# A nanobody interface with a LytTR family transcriptional regulator

Target, a LytTR family transcriptional regulator from Bacillota: MKIEIKIDETAKEPRLIIMTDRITDEVERITRLIGEIGEEPADGETGPPGESAPGFIAGFSEDRAVLLPTADIIRVYSSGGKVYAQTRGGEFTLRLRLYELESRLCGNGEGFVRISNSEIINLNQAESFDLSLAGTIMVMLKNGDAAYVSRRYVSKIKRVLGI

Starting nanobody, numbered sequentially along its chain: QVQLQESGGGLVQAGGSLKLSCTASGLVSSIKKMGWFRQIARKKREFVASILLAIGFPNYLDSVKGRFIISRDDAKNTLYLQMNSLKPEDTAVYYCAAATPSIKFHLRGGYNYWGQGTQVTVSS

Here is the predicted structure of the unmutated complex.
């Protein structure tokens, strides 16, 4: 790997660009490590193996890796064989399976909760839960979108709400 | 049927700390969520923080996140708000609130029971 620094007097902020022919595991690891350097002090070096939940997740748009702060993630969902993160800044593909994201996000106390086989939401980005519907719970997100708790997850969400 | 009693307010210098308490009595088993609101002089009440009692999940107003910590002592039915790095803008009457089950469950609203309020004054 070759590292190069370019000075651009018109730059508004530093940018990291990885020039690669494909997104490899090495590229993803480098992106994650760089994200951890700039993260919050509360958890930077204390992420134990198997339950680590970094303050960032690598997201991908047009073959570029972008560090997504987990606090900005509204929900994570799978569709069409791909996994997406919805943020206030747009939608990104993730290179992790949903169960891996569940292990990283839901066990860290940051408020992520799985609501179906295909979706994880961020409770910090939720506004309300509507229990009037049969077989589901509708979650209204702060961005105005709705997410639906599947039948198999309704009991779990009720436990989260204490009902 | 649920009564809420706040305490711990007072006068503090900017940069200081205060810890508010709210003790719940009556039908406390029906409470699913508790929170703190504040009313800054002549303005509407503003959400400050809440906690889902079943799992201890907190939610915060953005401007207090990282400075205020909500917590609960389940054995005493007491809600706390630890307020650190206080600013003059935090001067307000602080109210404890509680919510019972609802078919539409709001994370920041839908509170049924309110305390009388406790004054917090932050001097510059």
């Amino acid at each position: 790997m070759k590292i190069e620094i370019k000075i651009d007097e018109t730059a508004k902020e530093p940018r990291l660009i990885i020039m690669t022919d494909r997104i490899t595991d090495e590229v993803e690891r480098i992106t994650r490590l760089i994200g951890e350097i700039g993260e919050e002090p509360a958890d930077g070096e204390t992420g134990p193996p198997g339950e680590s939940a970094p303050g960032f997740i690598a997201g991908f748009s047009e073959d570029r890796a972008v560090l997504l702060p987990t606090a900005d993630i509204i929900r994570v969902y799978s569709s069409g064989g791909k996994v997406y993160a919805q943020t206030r800044g747009g939608e990104f593909t993730l290179r992790l399976r949903l169960y891996e994201l569940e292990s990283r996000l839901c066990g860290n106390g940051e408020g992520f909760v799985r609501i179906s086989n295909s979706e994880i939401i961020n409770l910090n980005q939720a506004e309300s839960f509507d229990l009037s519907l049969a077989g589901t719970i509708m979650v209204m997100l702060k961005n105005g979108d709705a997410a639906y708790v599947s039948r198999r997850y309704v009991s779990k969400i009720k436990r989260v709400l204490g009902i | 049927q649920v009564q809420l009693q706040e305490s711990g307010g007072g006068l503090v210098q900017a940069g200081g700390s205060l810890k508010l308490s709210c003790t719940a009595s009556g039908l406390v088993s029906s409470i699913k969520k508790m929170g703190w609101f504040r009313q800054i002089a002549r303005k509407k009440r503003e959400f400050v923080a809440s906690i889902l009692l079943a799992i201890g999940f907190p939610n915060y107003l953005d401007s207090v996140k990282g400075r205020f910590i909500i917590s609960r002592d389940d054995a005493k039915n007491t809600l706390y708000l630890q307020m650190n790095s206080l600013k003059p803008e935090d001067t307000a009457v602080y109210y404890c609130a509680a919510a019972t089950p609802s078919i539409k469950f709001h994370l920041r609203g839908g509170y049924n029971y309110w305390g009388q309020g406790t004054q917090v004054t932050v001097s510059s």

All structures and binding effects here are inferred by computation rather than observed.

## CDR2, CDR3 and the target's strand

The first design replaces L with F at binder position 52, P with N at 101 and F with L at 105. With these replacements, the binder is predicted to bind far more loosely. Originally, L52 in CDR2 grazes target V160 and L161, while P101 and F105 in CDR3 rest against target I163 and L161, respectively. The variant has no reliable placement, so its contacts are unknown.

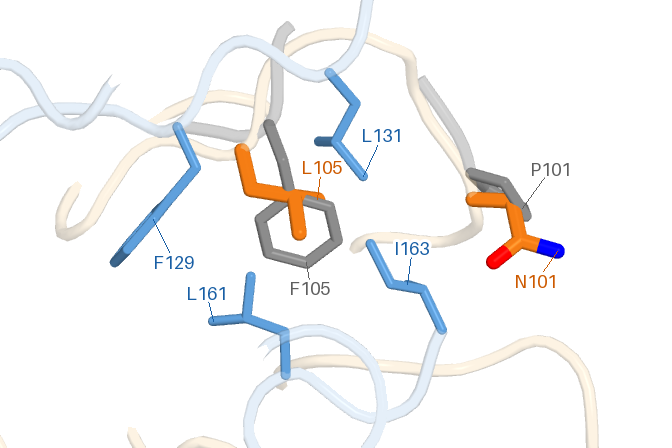
F to L at 105 and P to N at 101 near target F129, L161 and I163, with old side chains gray, new ones orange and target residues blue. Throughout, dashed lines are the polar contacts of just the one model drawn; a bond that most other predictions lack is treated as absent in the text.

The next design combines A to M at position 54, F to Q at 105 and L to T at 107. Its computed affinity falls far below the starting design's. Binder A54 skims target residues 159 to 162, while F105 and L107 form backbone hydrogen bonds with target F129 and E127. No dependable pose emerges; polar replacements may poorly cover this largely nonpolar patch.

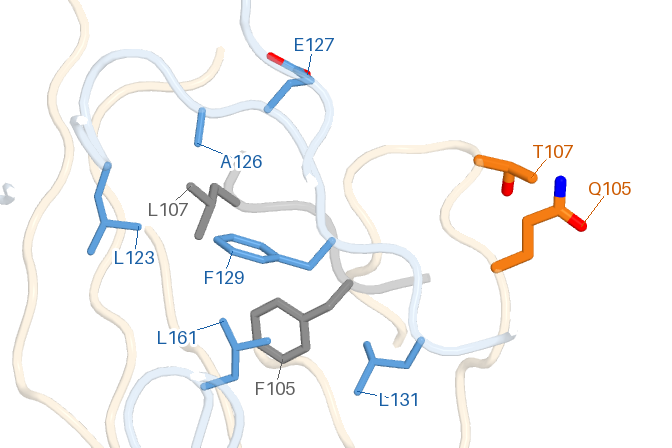
L to T at 107 and F to Q at 105, overlaid on the earlier pose near target A126, F129 and L161.

With F to N at position 57 alone, predicted recognition of the target is far poorer. Binder F57 in CDR2 lies against target G111 and L123, whereas the variant cannot be placed with confidence. A small polar amide probably cannot substitute for the ring's broad hydrophobic face.

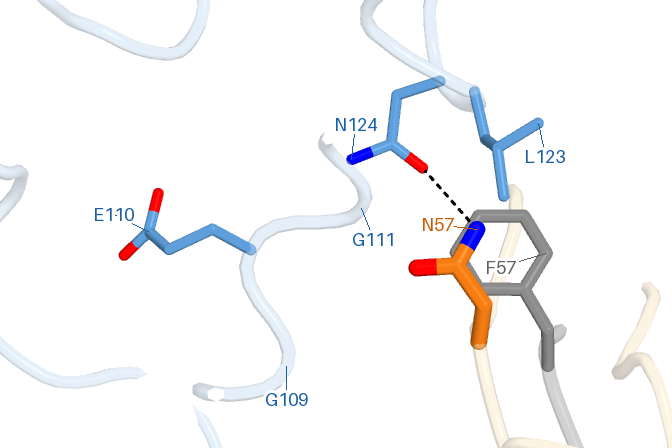
F to N at 57 beside target G111, L123 and N124.

Following F to L at position 57, P to A at 101 and F to A at 105, the modelled complex is far less stable. The side chains meeting target G111, L123, I163 and L161 shrink, and the pose becomes uncertain. Lost packing is plausible, though no single replacement can be blamed.

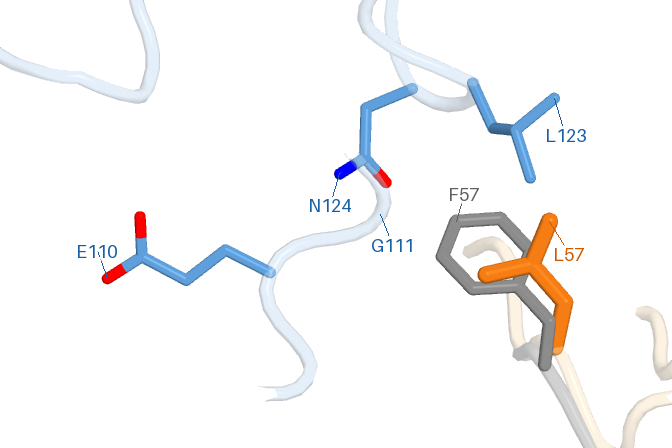
F to L at 57, overlaid on the earlier pose near target G111 and L123.

Once N to Y at position 59, I to L at 103 and L to I at 107 are made, the binder is expected to bind more tightly. Where N59 only brushes target L123, Y59 packs against it and hydrogen bonds to its backbone. Binder positions 103 and 107 keep their backbone bonds to target L131 and E127, and F105 gains packing against target F129 and I163. All three replacements carry forward, with their separate contributions unknown.

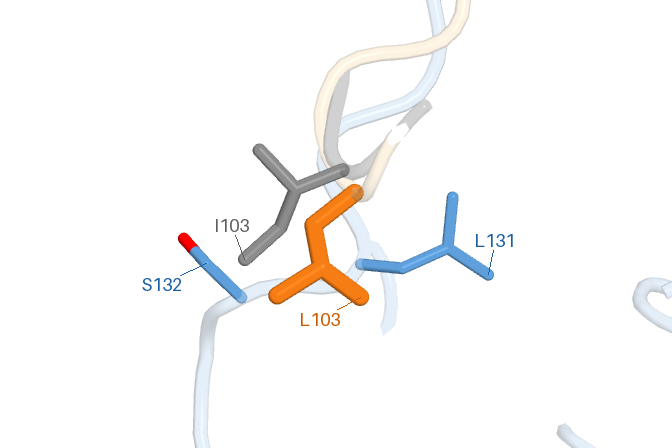
I to L at 103 beside target L131 and S132.

## CDR1 and the CDR2 rim

With K to N at position 32, computed affinity improves over the best design so far. This CDR1 residue still lies against target G162, but its hydrogen bond moves from the backbone of G162 to that of L161. The shorter amide may better suit the end of the target's helix. N32 is kept.

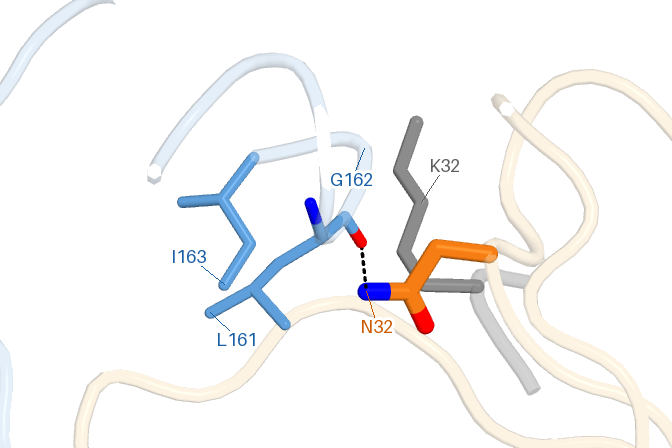
K to N at 32 beside target L161, G162 and I163.

With P to R at position 58, predicted recognition is about the same. Both residues only graze target N124, and arginine also skims target P49. Binder P101 gains packing against target I163, while Y59 loses its bond to target L123, perhaps an even trade. The replacement is not retained.

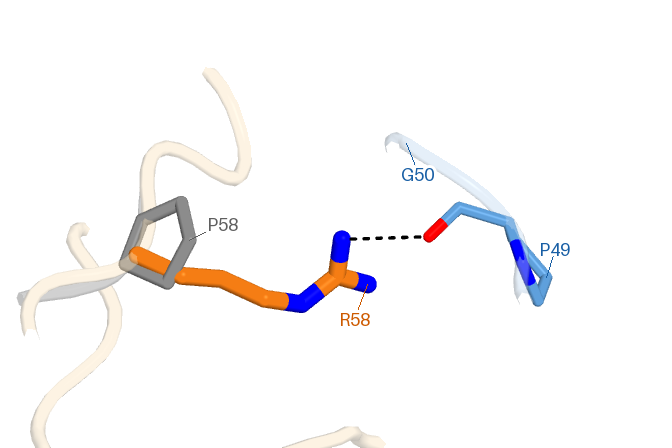
P to R at 58 near target P49 and G50.

Following I to V at position 55, P to T at 58 and I to K at 107, the complex is predicted to be far less stable. Beforehand, binder I55 touches target V160 and I107 pairs with target E127; afterwards, no pose is dependable. Shortening one hydrophobic side chain and putting a charge in place of another may both contribute.

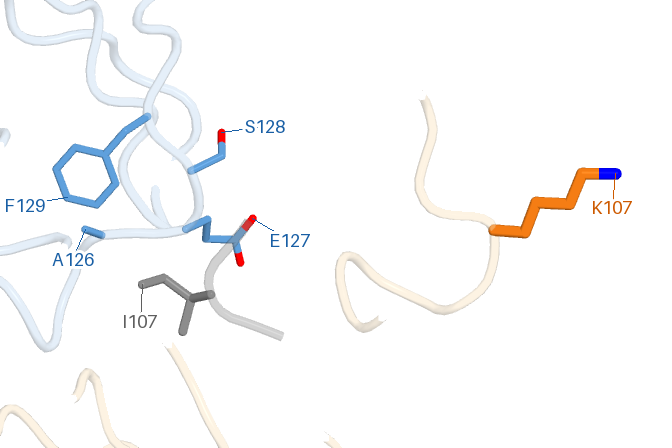
I to K at 107, overlaid on the earlier pose beside target A126 to F129.

## The CDR3 backbone pairing and position 52

With F to Y at position 57, L to Y at 103 and K to Y at 104, the binder is predicted to bind more loosely. Y57 keeps the same partners, but Y103 loses packing against target L131, and Y104 cannot maintain lysine's salt bridge to target D130. Either loss could matter.

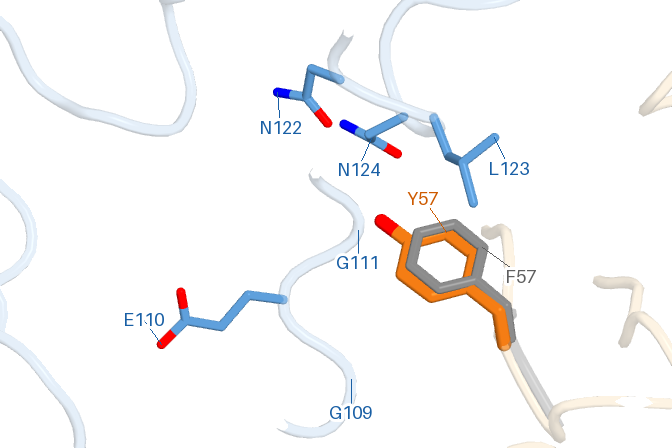
F to Y at 57 near target G111, L123 and N124.

Another design combines L to N at position 52, L to P at 103 and I to P at 107. Computed affinity drops far below the best design so far, with no reliable pose. Binder L103 and I107 pair through their backbones with target L131 and E127. Proline lacks an amide hydrogen and restricts backbone shape, so it may disrupt that pairing.

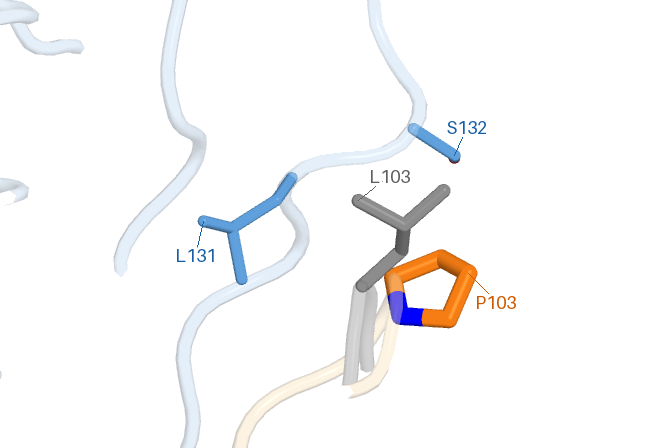
L to P at 103 beside target L131 and S132.

With V to T at position 28, L to W at 52 and P to R at 58, predicted recognition is better. Binder W52 packs against target L123, V160 and L161, a hydrophobic patch that leucine hardly reaches. Position 28 makes no steady contact, and R58 stays peripheral. Binder Y59 trades its bond to target L123 for one to K142, and binder K104 loses its salt bridge. The large indole is a likely contributor, but is not tested alone. All three replacements carry forward.

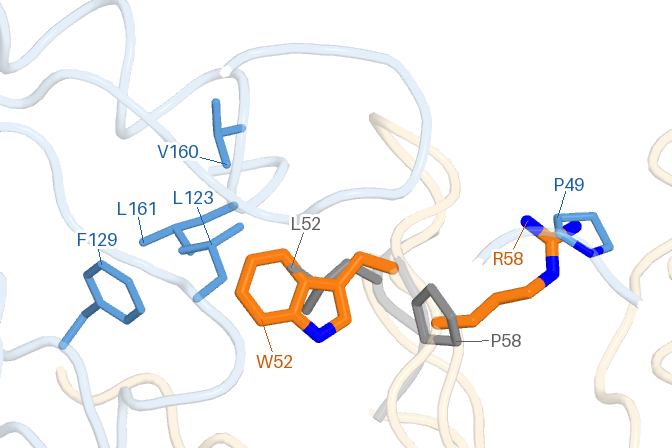
L to W at 52 and P to R at 58 with target P49, L123, V160 and L161.

Following W to L at position 52, L to G at 103 and H to R at 106, the modelled complex is far less stable. L52 only brushes target V160. G103 keeps its backbone bond but loses packing against target L131 and S132, while position 106 remains marginal. Two thinned hydrophobic contacts may explain this, alongside binder R108 losing its salt bridge to target E127.

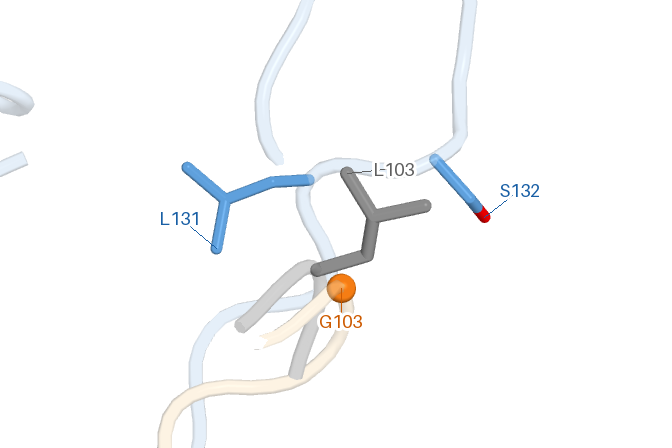
L to G at 103 beside target L131 and S132.

## The CDR2 face and the flanks of CDR3

Once I to P at position 55, F to L at 57 and R to A at 58 are introduced, binding is expected to be far looser. Binder I55 and F57 previously cover target V160, G111, L123 and N124; the variant has no trustworthy placement. Proline may reshape CDR2 while leucine offers less surface.

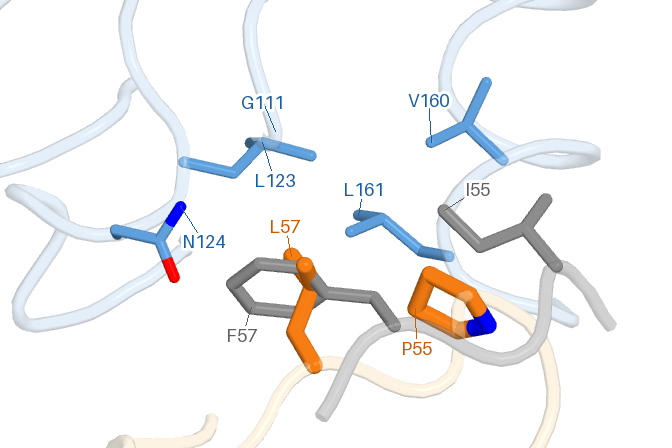
F to L at 57 and I to P at 55 near target G111, L123 and V160.

With Y to T at position 59, F to H at 105 and R to Y at 108, computed affinity declines sharply from the best design so far. T59 loses tyrosine's contacts with target N124 and K142. H105 keeps phenylalanine's partners but is more polar. Y108 exchanges the salt bridge to target E127 for packing and a hydrogen bond with target K142, apparently insufficient compensation.

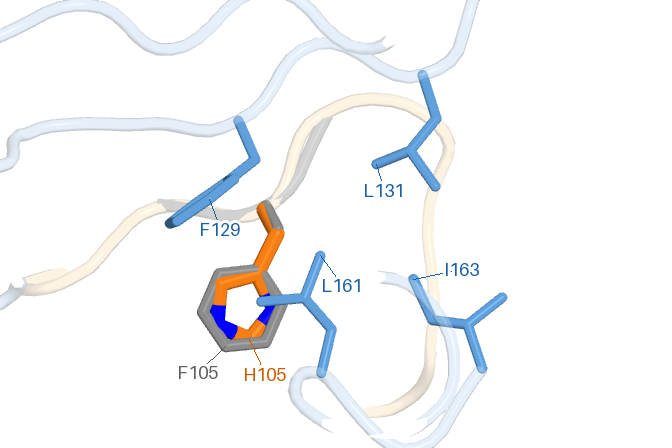
F to H at 105 near target F129 and L161.

With N to R at position 32, W to L at 52 and L to G at 103, predicted recognition is far poorer. R32 bonds to the backbone of target G162 instead of L161, as lysine does. Positions 52 and 103 again lose packing, and binder F105 no longer rests against target F129. This suggests that bulk at 52 or 103 matters, without separating them.

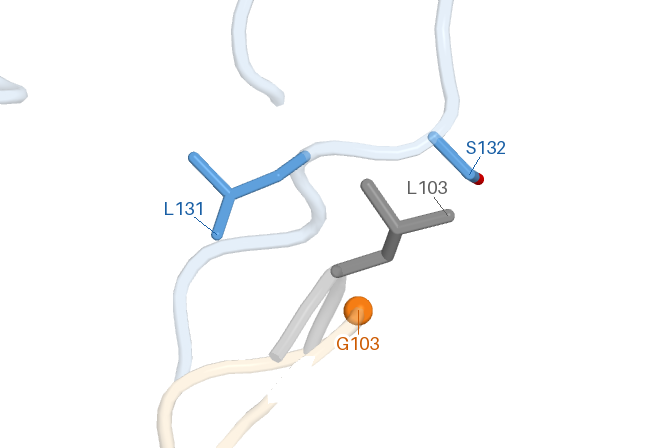
L to G at 103 with target L131 and S132.

Following P to T at position 101 alone, the modelled complex is less stable. Threonine packs against target I163, which proline only grazes here, but binder N32 loses its bond to target L161. Proline's rigidity may help organize this corner of the interface.

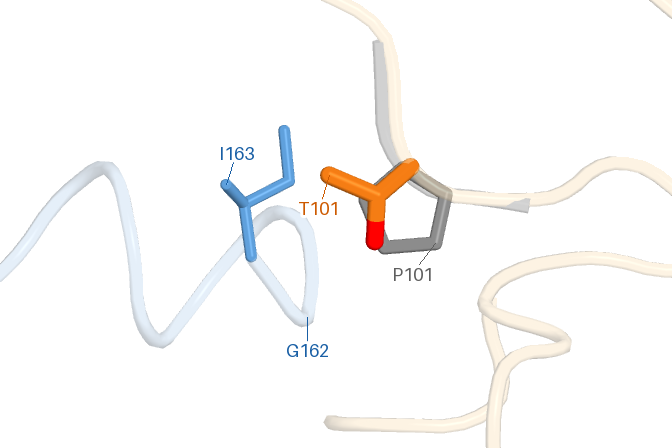
P to T at 101 beside target G162 and I163.

With W to Q at position 52, F to L at 57 and P to S at 101, the binder is predicted to bind far more loosely. Both aromatic rings that meet target L123 disappear, and no convincing pose remains. Reduced hydrophobic coverage and a more flexible CDR3 are possible causes.

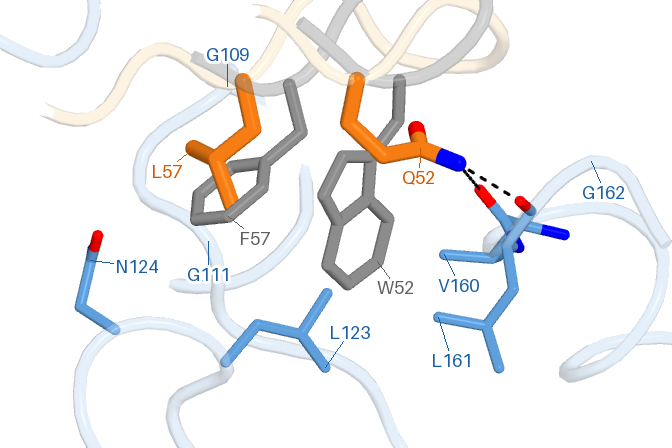
F to L at 57 and W to Q at 52 near target G111, L123, V160 and L161.

## The whole interface

The best design overall carries T28, N32, W52, R58, Y59, L103 and I107. Its interface is confidently modelled, and its predicted binding is far better than the starting nanobody's.

Final sequence: QVQLQESGGGLVQAGGSLKLSCTASGLTSSINKMGWFRQIARKKREFVASIWLAIGFRYYLDSVKGRFIISRDDAKNTLYLQMNSLKPEDTAVYYCAAATPSLKFHIRGGYNYWGQGTQVTVSS

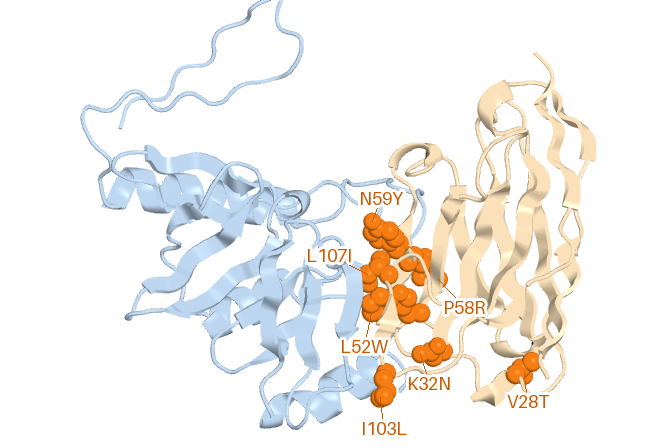
The final complex, with the target pale blue, the binder pale orange and side chains that differ from the start as orange spheres.

The predictions favor a broad hydrophobic CDR2 face: W52 against target L123, V160 and L161, I55 against V160, and F57 against G111, L123 and N124. Beside it, binder Y59 reaches target N124 and K142, and the short amide of N32 bonds to the backbone of target L161.

In CDR3, they favor hydrophobic residues at 103, 105 and 107, whose backbones pair with target L131, F129 and E127, flanked by proline at 101 and a positive R108 facing target E127.

Single replacements support N32, F57 and P101; the other preferences rest on combined changes. The predictions disfavor smaller or more polar side chains at the hydrophobic contacts, and proline or glycine within the paired stretch of CDR3.